Mutating a minibinder against an LVIVD repeat-containing protein

The target, an LVIVD repeat-containing protein from Bacteroidota or one domain of it: MKKNYILVLAGLAIAFSSCNQANLKRDAVWVPVYKDKTEARVILNLPAQQVRSGGKIYAYGNYIFQLEQNQGIHVYRLDDKKPVPVKFIQVYGAQEIAIKDNLIYTNNFKDIVVLNASNPQEVAVESRIPGAFDMNTFELLPPSKGYFQCIDTTKGMLIGWEKQDNVEAACIY

The starting minibinder, 63 residues long: MKNKILLKKIKKVLDKMKKEGEENVMNILYEPLKKLYRKYSKGKISDEKAEEQFEEILKLIKK

In silico complex, binder last:
């Protein structure tokens, strides 16, 4: 009667739970990917990329724009009413997008960035407002639940996650 | 608290955006302006910084 759950509680609680979780190497761990702070501010026009975790979609003229959280903006051209991927605008830390008067408004981490999209396949940075956002409101979590290496902001700007095996993980989601 | 004129100016812009339905469509400008108002009203940023950030965002709203 009382022996069964006393043995289970004593064996599990004391011996294994606190020491093993902090420093064990584990498989399927989300590892943060950092980029140098200066390089993470660069906005690039790249070839079209596969959608991974697609966000809000905006139709504008003969184009469609789709936010890829923290990565940038997918650009599609409407060919015979079918969206054809044509470009990807790399904007690290992007979480919001709005389009007005041929301008794309987005964020690059804490900064507002305004992109001139008169040619949606070759956008240019028109203006930037540094530090417009409070980064404390961003939740920087791994793509899925599980063990992850805790974020260390001294290593640069968090631009993504990679799943790795045989690494230490002290954080869990 | 601080410069009540500046607080009223920021609030007026926020209210206008909300009346015109731009709160959601232009959240990229609305949200930082709303946070600026909140932080400034709580004394967490200086008059100079609040005015500077307000003017930068306002330029984008007005074009």

The site consists of strands and loops running from target Glu96 to Asp134, with a largely hydrophobic surface bordered by charges. The binder's second helix sets Met26, Ile28, Leu29 and Pro32 against the region around target Tyr105, Ile112 and Phe133, while Leu60 on the third helix meets target Val114 and Ile129. All structures and outcomes here are model predictions, untested by experiment. Each candidate is compared with the parent sequence, the best design up to that point.

1. Glu22Trp/Pro32Tyr is predicted to weaken binding. Binder Glu22 sits in a loop with no steady target contact, whereas Pro32 nestles against target Ile112, Ala132 and Phe133. A tyrosine may be too bulky there, but the model cannot place this candidate with confidence, and either mutation could be responsible.

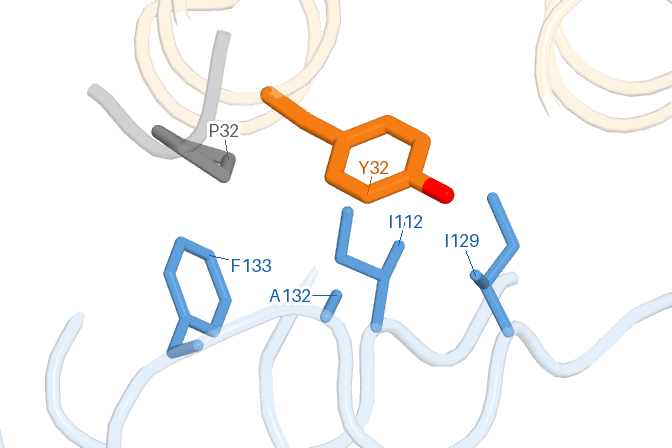
Pro32Tyr near Ile112, Ala132 and Phe133, with the old side chain in gray, the new one in orange and target residues in blue. Throughout, dashed lines are the polar contacts of just the one model drawn; the description keeps to bonds found in a majority of the models.

2. Ile28Phe is predicted to strengthen binding greatly. The ring keeps the isoleucine's contacts with target Glu96, Tyr105, Thr106 and Phe133, gives up Asn107, and reaches Ala98 and Ile112. A broad aromatic side chain probably fills this hydrophobic patch more completely. Nearby, binder Val25 replaces Leu29 against target Tyr105. This candidate becomes the parent sequence.

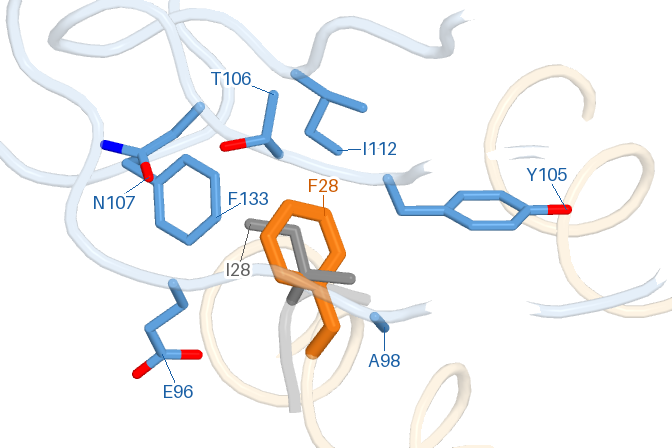
Ile28Phe among target Ala98, Tyr105, Ile112 and Phe133.

3. With Glu31Lys/Lys35Tyr, predicted binding is stronger. Binder Glu31 had no steady partner, but the lysine forms a salt bridge with target Glu96. Tyr35 loses the old lysine's hydrogen bonds to the backbone of target Gly131 and Phe133 while still lying against Phe133 and Asp134. Binder Gln53 also gains a hydrogen bond to the target's Pro130 backbone. The charge pairing is a plausible cause, though the mutations are not separated. Both are carried forward.

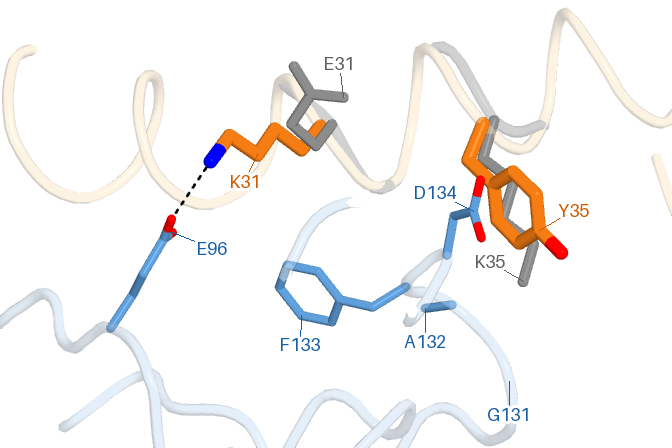
Glu31Lys and Lys35Tyr beside target Glu96, Phe133 and Asp134.

4. Pro32Arg/Tyr35Glu is strongly disfavored by the calculation. Arg32 gains a salt bridge to target Glu96 but loses the proline's contact with Ala132. Glu35 leaves target Phe133 and, although it hydrogen-bonds to the backbone of Asp134, brings its negative charge close to that acid. Repulsion and poorer packing likely outweigh the new polar contacts.

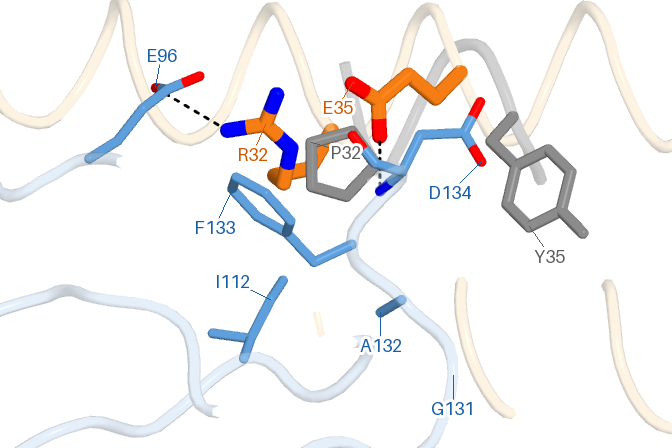
Pro32Arg and Tyr35Glu near target Glu96, Ala132, Phe133 and Asp134.

5. Phe28His/Gln53Leu is much less likely to bind, by the model. No reliable pose emerges, so only the old contacts can guide us. Histidine is smaller and more polar than the phenylalanine on the hydrophobic patch, and leucine lacks the amide with which binder Gln53 can bond to the target's Pro130 backbone. Either loss could contribute.

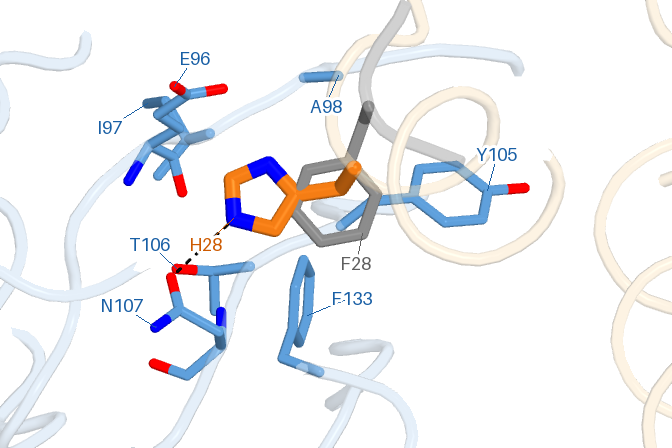
Phe28His with target Ala98, Tyr105 and Phe133.

6. Phe28Leu is predicted to weaken binding sharply. The leucine touches target Glu96, Ile97, Ala98 and Tyr105 but no longer reaches Thr106, Ile112 or Phe133. Since this is the only mutation, it suggests that hydrophobicity is not enough and that the patch needs the breadth of the ring.

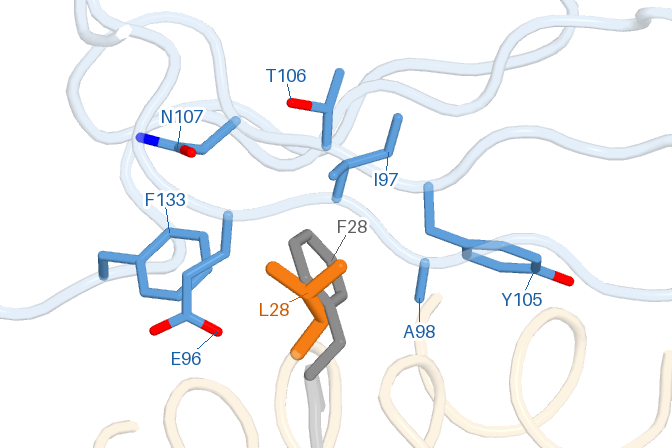
Phe28Leu with target Glu96, Ile97, Ala98 and Tyr105.

7. Gln53Val/Glu56Leu leaves predicted binding about the same, and the parent sequence stays. On the third helix, Val53 only grazes target Ile129 and loses the hydrogen bond to Pro130, while Leu56 rests on Ile129 as the glutamate did. Unless the two effects cancel, that bond is dispensable, which points toward histidine as the trouble in candidate 5.

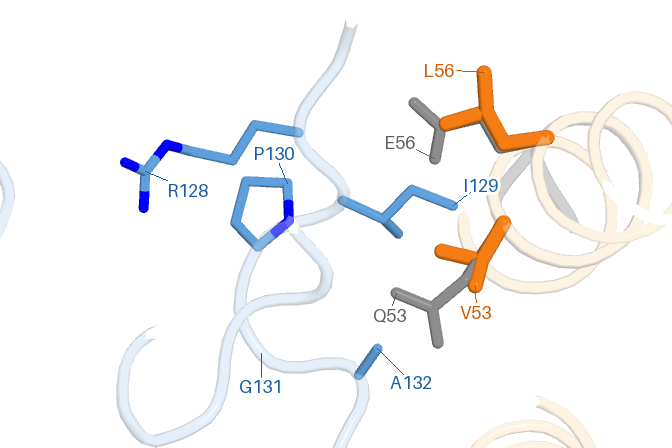
Gln53Val and Glu56Leu beside target Ile129 and Pro130.

8. For Glu56Asp/Ile57Val, the calculation shows no real preference. Each side chain is shortened by one carbon, yet Asp56 still leans on target Ile129 and Val57 brushes it as the isoleucine did. This edge of the interface seems to tolerate modest trimming, and the parent sequence is retained.

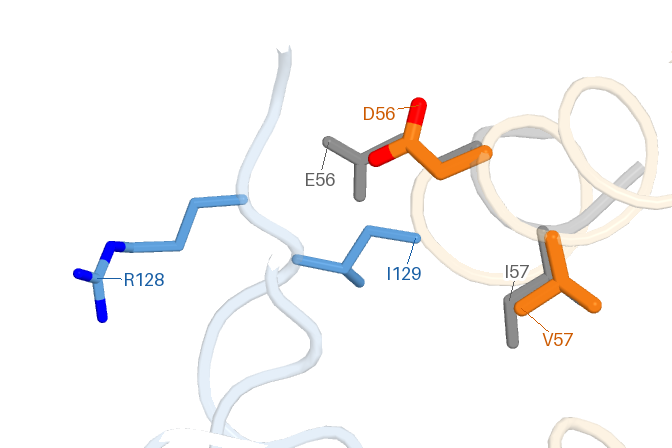
Glu56Asp and Ile57Val near target Arg128 and Ile129.

9. Predicted binding is far weaker with Leu29Asp/Leu60Met. Binder Leu29 only skims target Ile112, while Leu60 fits against Tyr105, Val114 and Ile129. The candidate has no dependable pose. A charge in these nonpolar surroundings could be costly, as could a more flexible side chain at 60, and the two cannot be told apart.

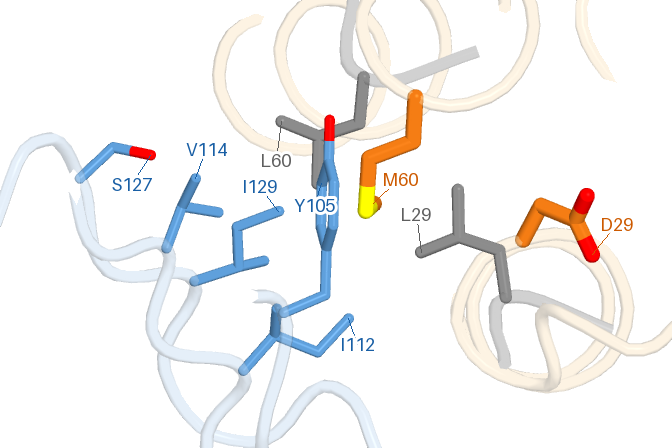
Leu29Asp and Leu60Met with target Tyr105, Ile112, Val114 and Ile129.

10. Glu22Val/Lys63Leu is disfavored by the calculation. Binder position 22 has no steady target contact before or after. The terminal lysine had only a glancing contact with target Lys100 and Asp101, and the leucine has none that persists. Losing a positive charge near the acid may matter, but the contacts explain little.

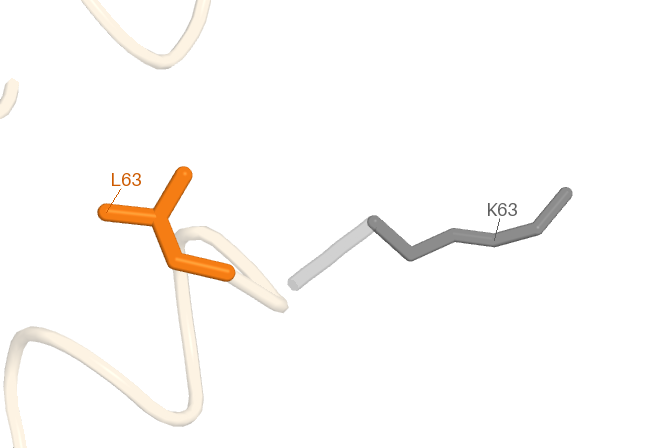
Lys63Leu, with the old binder laid onto the new pose and no target residue near enough to draw.

11. Phe28Met/Ile57Val is predicted to weaken binding substantially. Methionine holds on to target Glu96, Tyr105, Thr106 and Phe133 but misses Ala98 and Ile112. The binder's Lys31 salt bridge and Gln53 hydrogen bond disappear too. Val57 still brushes target Ile129 and was tolerated in candidate 8, so the missing ring is the likelier cause.

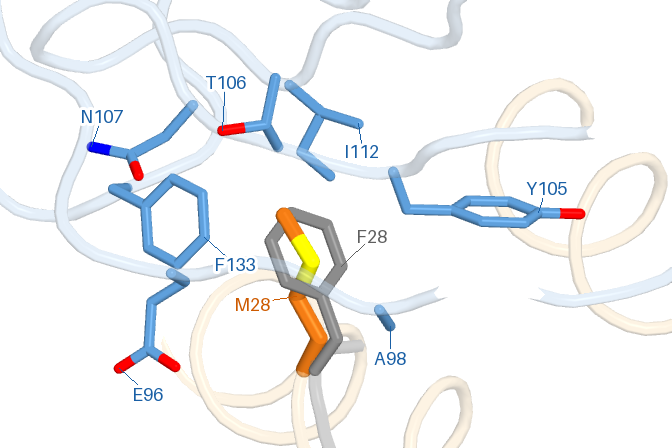
Phe28Met among target Ala98, Tyr105, Ile112 and Phe133.

12. By the model, Val25Arg/Leu29Ile is far less likely to bind. Binder Val25 rested on target Lys100 and Tyr105, but neither new side chain finds a steady partner. Binder Phe28 slips off target Ile112 toward Ile97 and Asn107, and Asn27 gains a hydrogen bond to target Glu96. A long, positive side chain beside Lys100 may displace the helix, though Ile29 could share the blame.

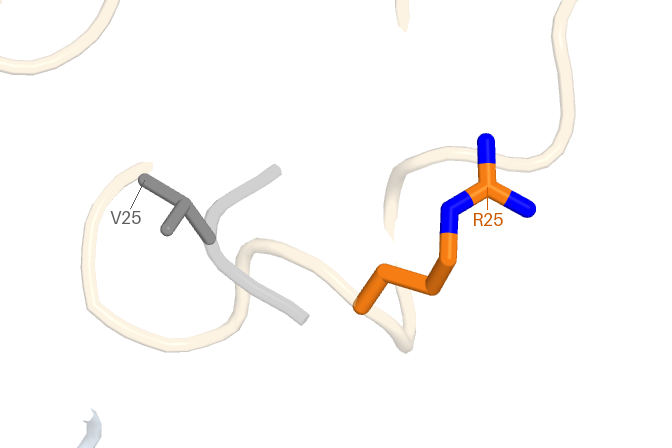
Val25Arg, with the old binder laid onto the new pose and no target residue within drawing range.

13. With Phe28Tyr/Ile57Ala, predicted binding is much weaker. Tyrosine keeps all the phenylalanine's contacts and adds a hydrogen bond to the backbone of target Thr106. Ala57 remains at the fringe of target Ile129, while binder Gln53 loses its hold on that residue. These small differences do not readily account for so large a drop.

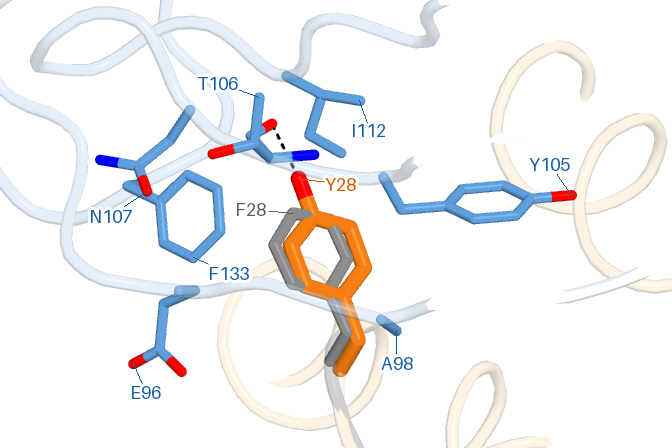
Phe28Tyr with target Tyr105, Thr106, Ile112 and Phe133.

14. Phe28Tyr/Glu56Asp has essentially no effect on predicted binding, so the parent sequence stands. Tyr28 again covers the patch and bonds to the target's Thr106 backbone, and Asp56 stays on Ile129. Tyrosine therefore looks acceptable, which implicates Ile57Ala in candidate 13. Perhaps position 57 needs some bulk to support the binder's own helix packing.

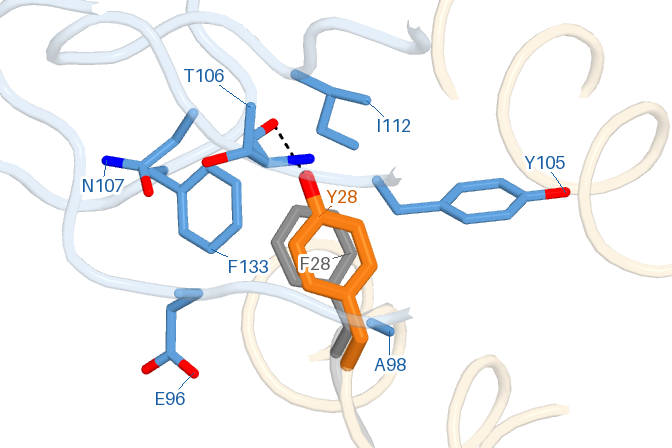
Phe28Tyr beside target Ala98, Tyr105, Thr106 and Phe133.

15. The calculation disfavors Pro32Ala/Gln53Arg. Alanine keeps target Ala132 and Phe133 but falls short of Ile112. Arg53 preserves the hydrogen bond to the target's Pro130 backbone while shifting its packing from Ile129 to Pro130, and binder Phe28 loses target Ala98. Thinner hydrophobic packing is a reasonable explanation, though either mutation could produce it.

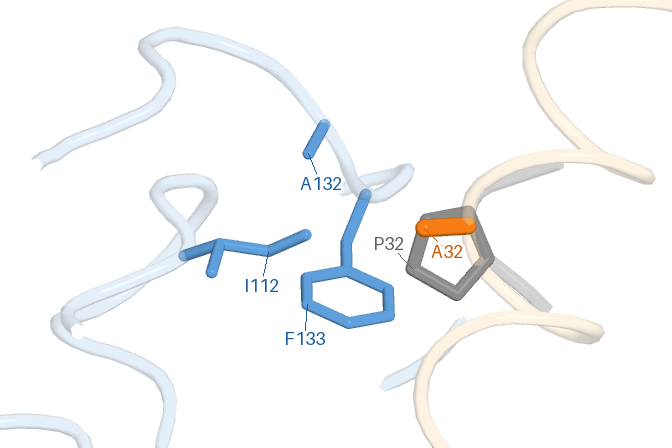
Pro32Ala facing target Ile112, Ala132 and Phe133.

16. Glu22Met/Lys63Arg is favored by the calculation. Met22, like the glutamate, makes no steady target contact. Where the lysine only grazed target Lys100 and Asp101, Arg63 lies along Leu103 and forms a salt bridge with Glu126. Binder Asn24 also trades contact with target Ala98 for a hydrogen bond to the Ile99 backbone. The arginine's reach probably helps, although it is not tested alone. Both mutations enter the parent sequence.

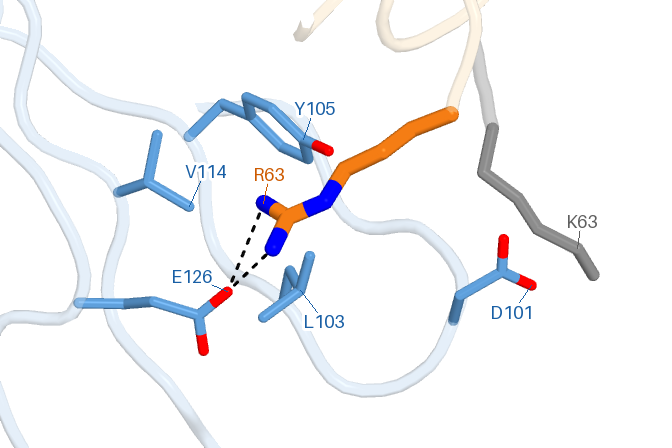
Lys63Arg with target Asp101, Leu103 and Glu126.

17. Predicted binding is about unchanged by Glu56Gln, which is not kept. The glutamine rests on target Ile129 just as glutamate, aspartate and leucine do, suggesting that charge matters little at this binder position.

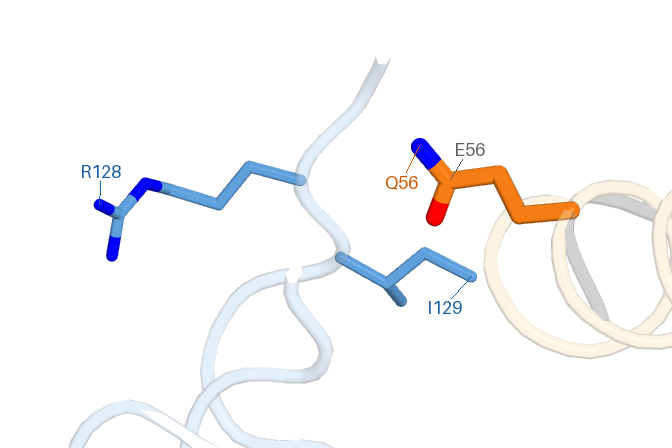
Glu56Gln next to target Arg128 and Ile129.

18. Pro32Ala/Glu56Gln is predicted to weaken binding. Gln56 stays on target Ile129, and Ala32 again loses Ile112, although binder Asn24 and Val25 pick up target Ala98. Because Glu56Gln was neutral alone, the cost points to the alanine. The proline ring probably fills this spot better, and may also shape the helix.

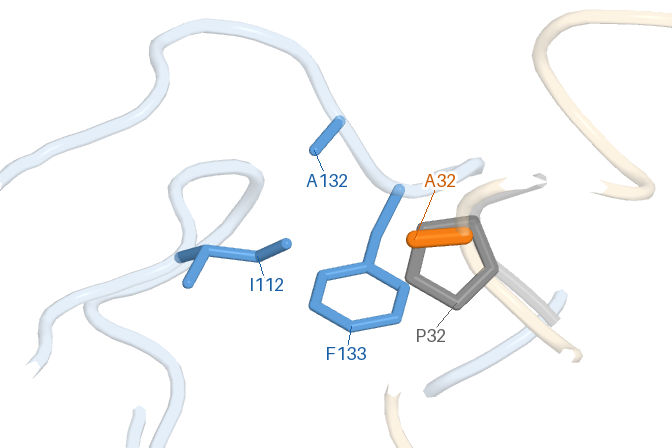
Pro32Ala near target Ile112, Ala132 and Phe133.

The best design is candidate 16, which carries Glu22Met/Ile28Phe/Glu31Lys/Lys35Tyr/Lys63Arg. It has a confidently modelled interface and far stronger predicted binding than the starting design.

Its sequence: MKNKILLKKIKKVLDKMKKEGMENVMNFLYKPLKYLYRKYSKGKISDEKAEEQFEEILKLIKR

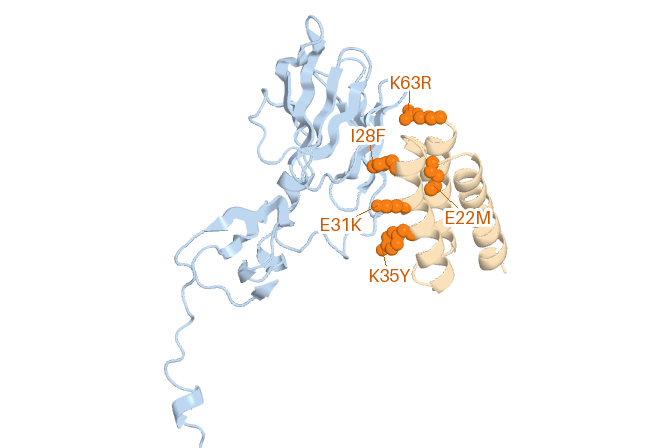
The final complex, with the target in pale blue, the binder in pale orange and side chains that differ from the start as orange spheres.

Above all, the predictions favor a phenylalanine or tyrosine ring at binder position 28, spanning target Ala98, Tyr105, Ile112 and Phe133. Around it, the favored designs keep compact nonpolar side chains: Val25 on target Tyr105, Pro32 against Ile112, Ala132 and Phe133, and Leu60 on Tyr105, Val114 and Ile129. At the rim they have Tyr35 on target Phe133, with Lys31 and Arg63 pairing with target Glu96 and Glu126, although each of these three arrived with a second mutation. Position 56 is permissive, and 53 and 57 appear to accept valine.

The predictions argue against aliphatic side chains at 28 and alanine at 32. On the less direct evidence of paired mutations, they also discourage histidine at 28, bulky residues at 32, charges at 25 or 29, alanine at 57, and an acid at 35 facing target Asp134.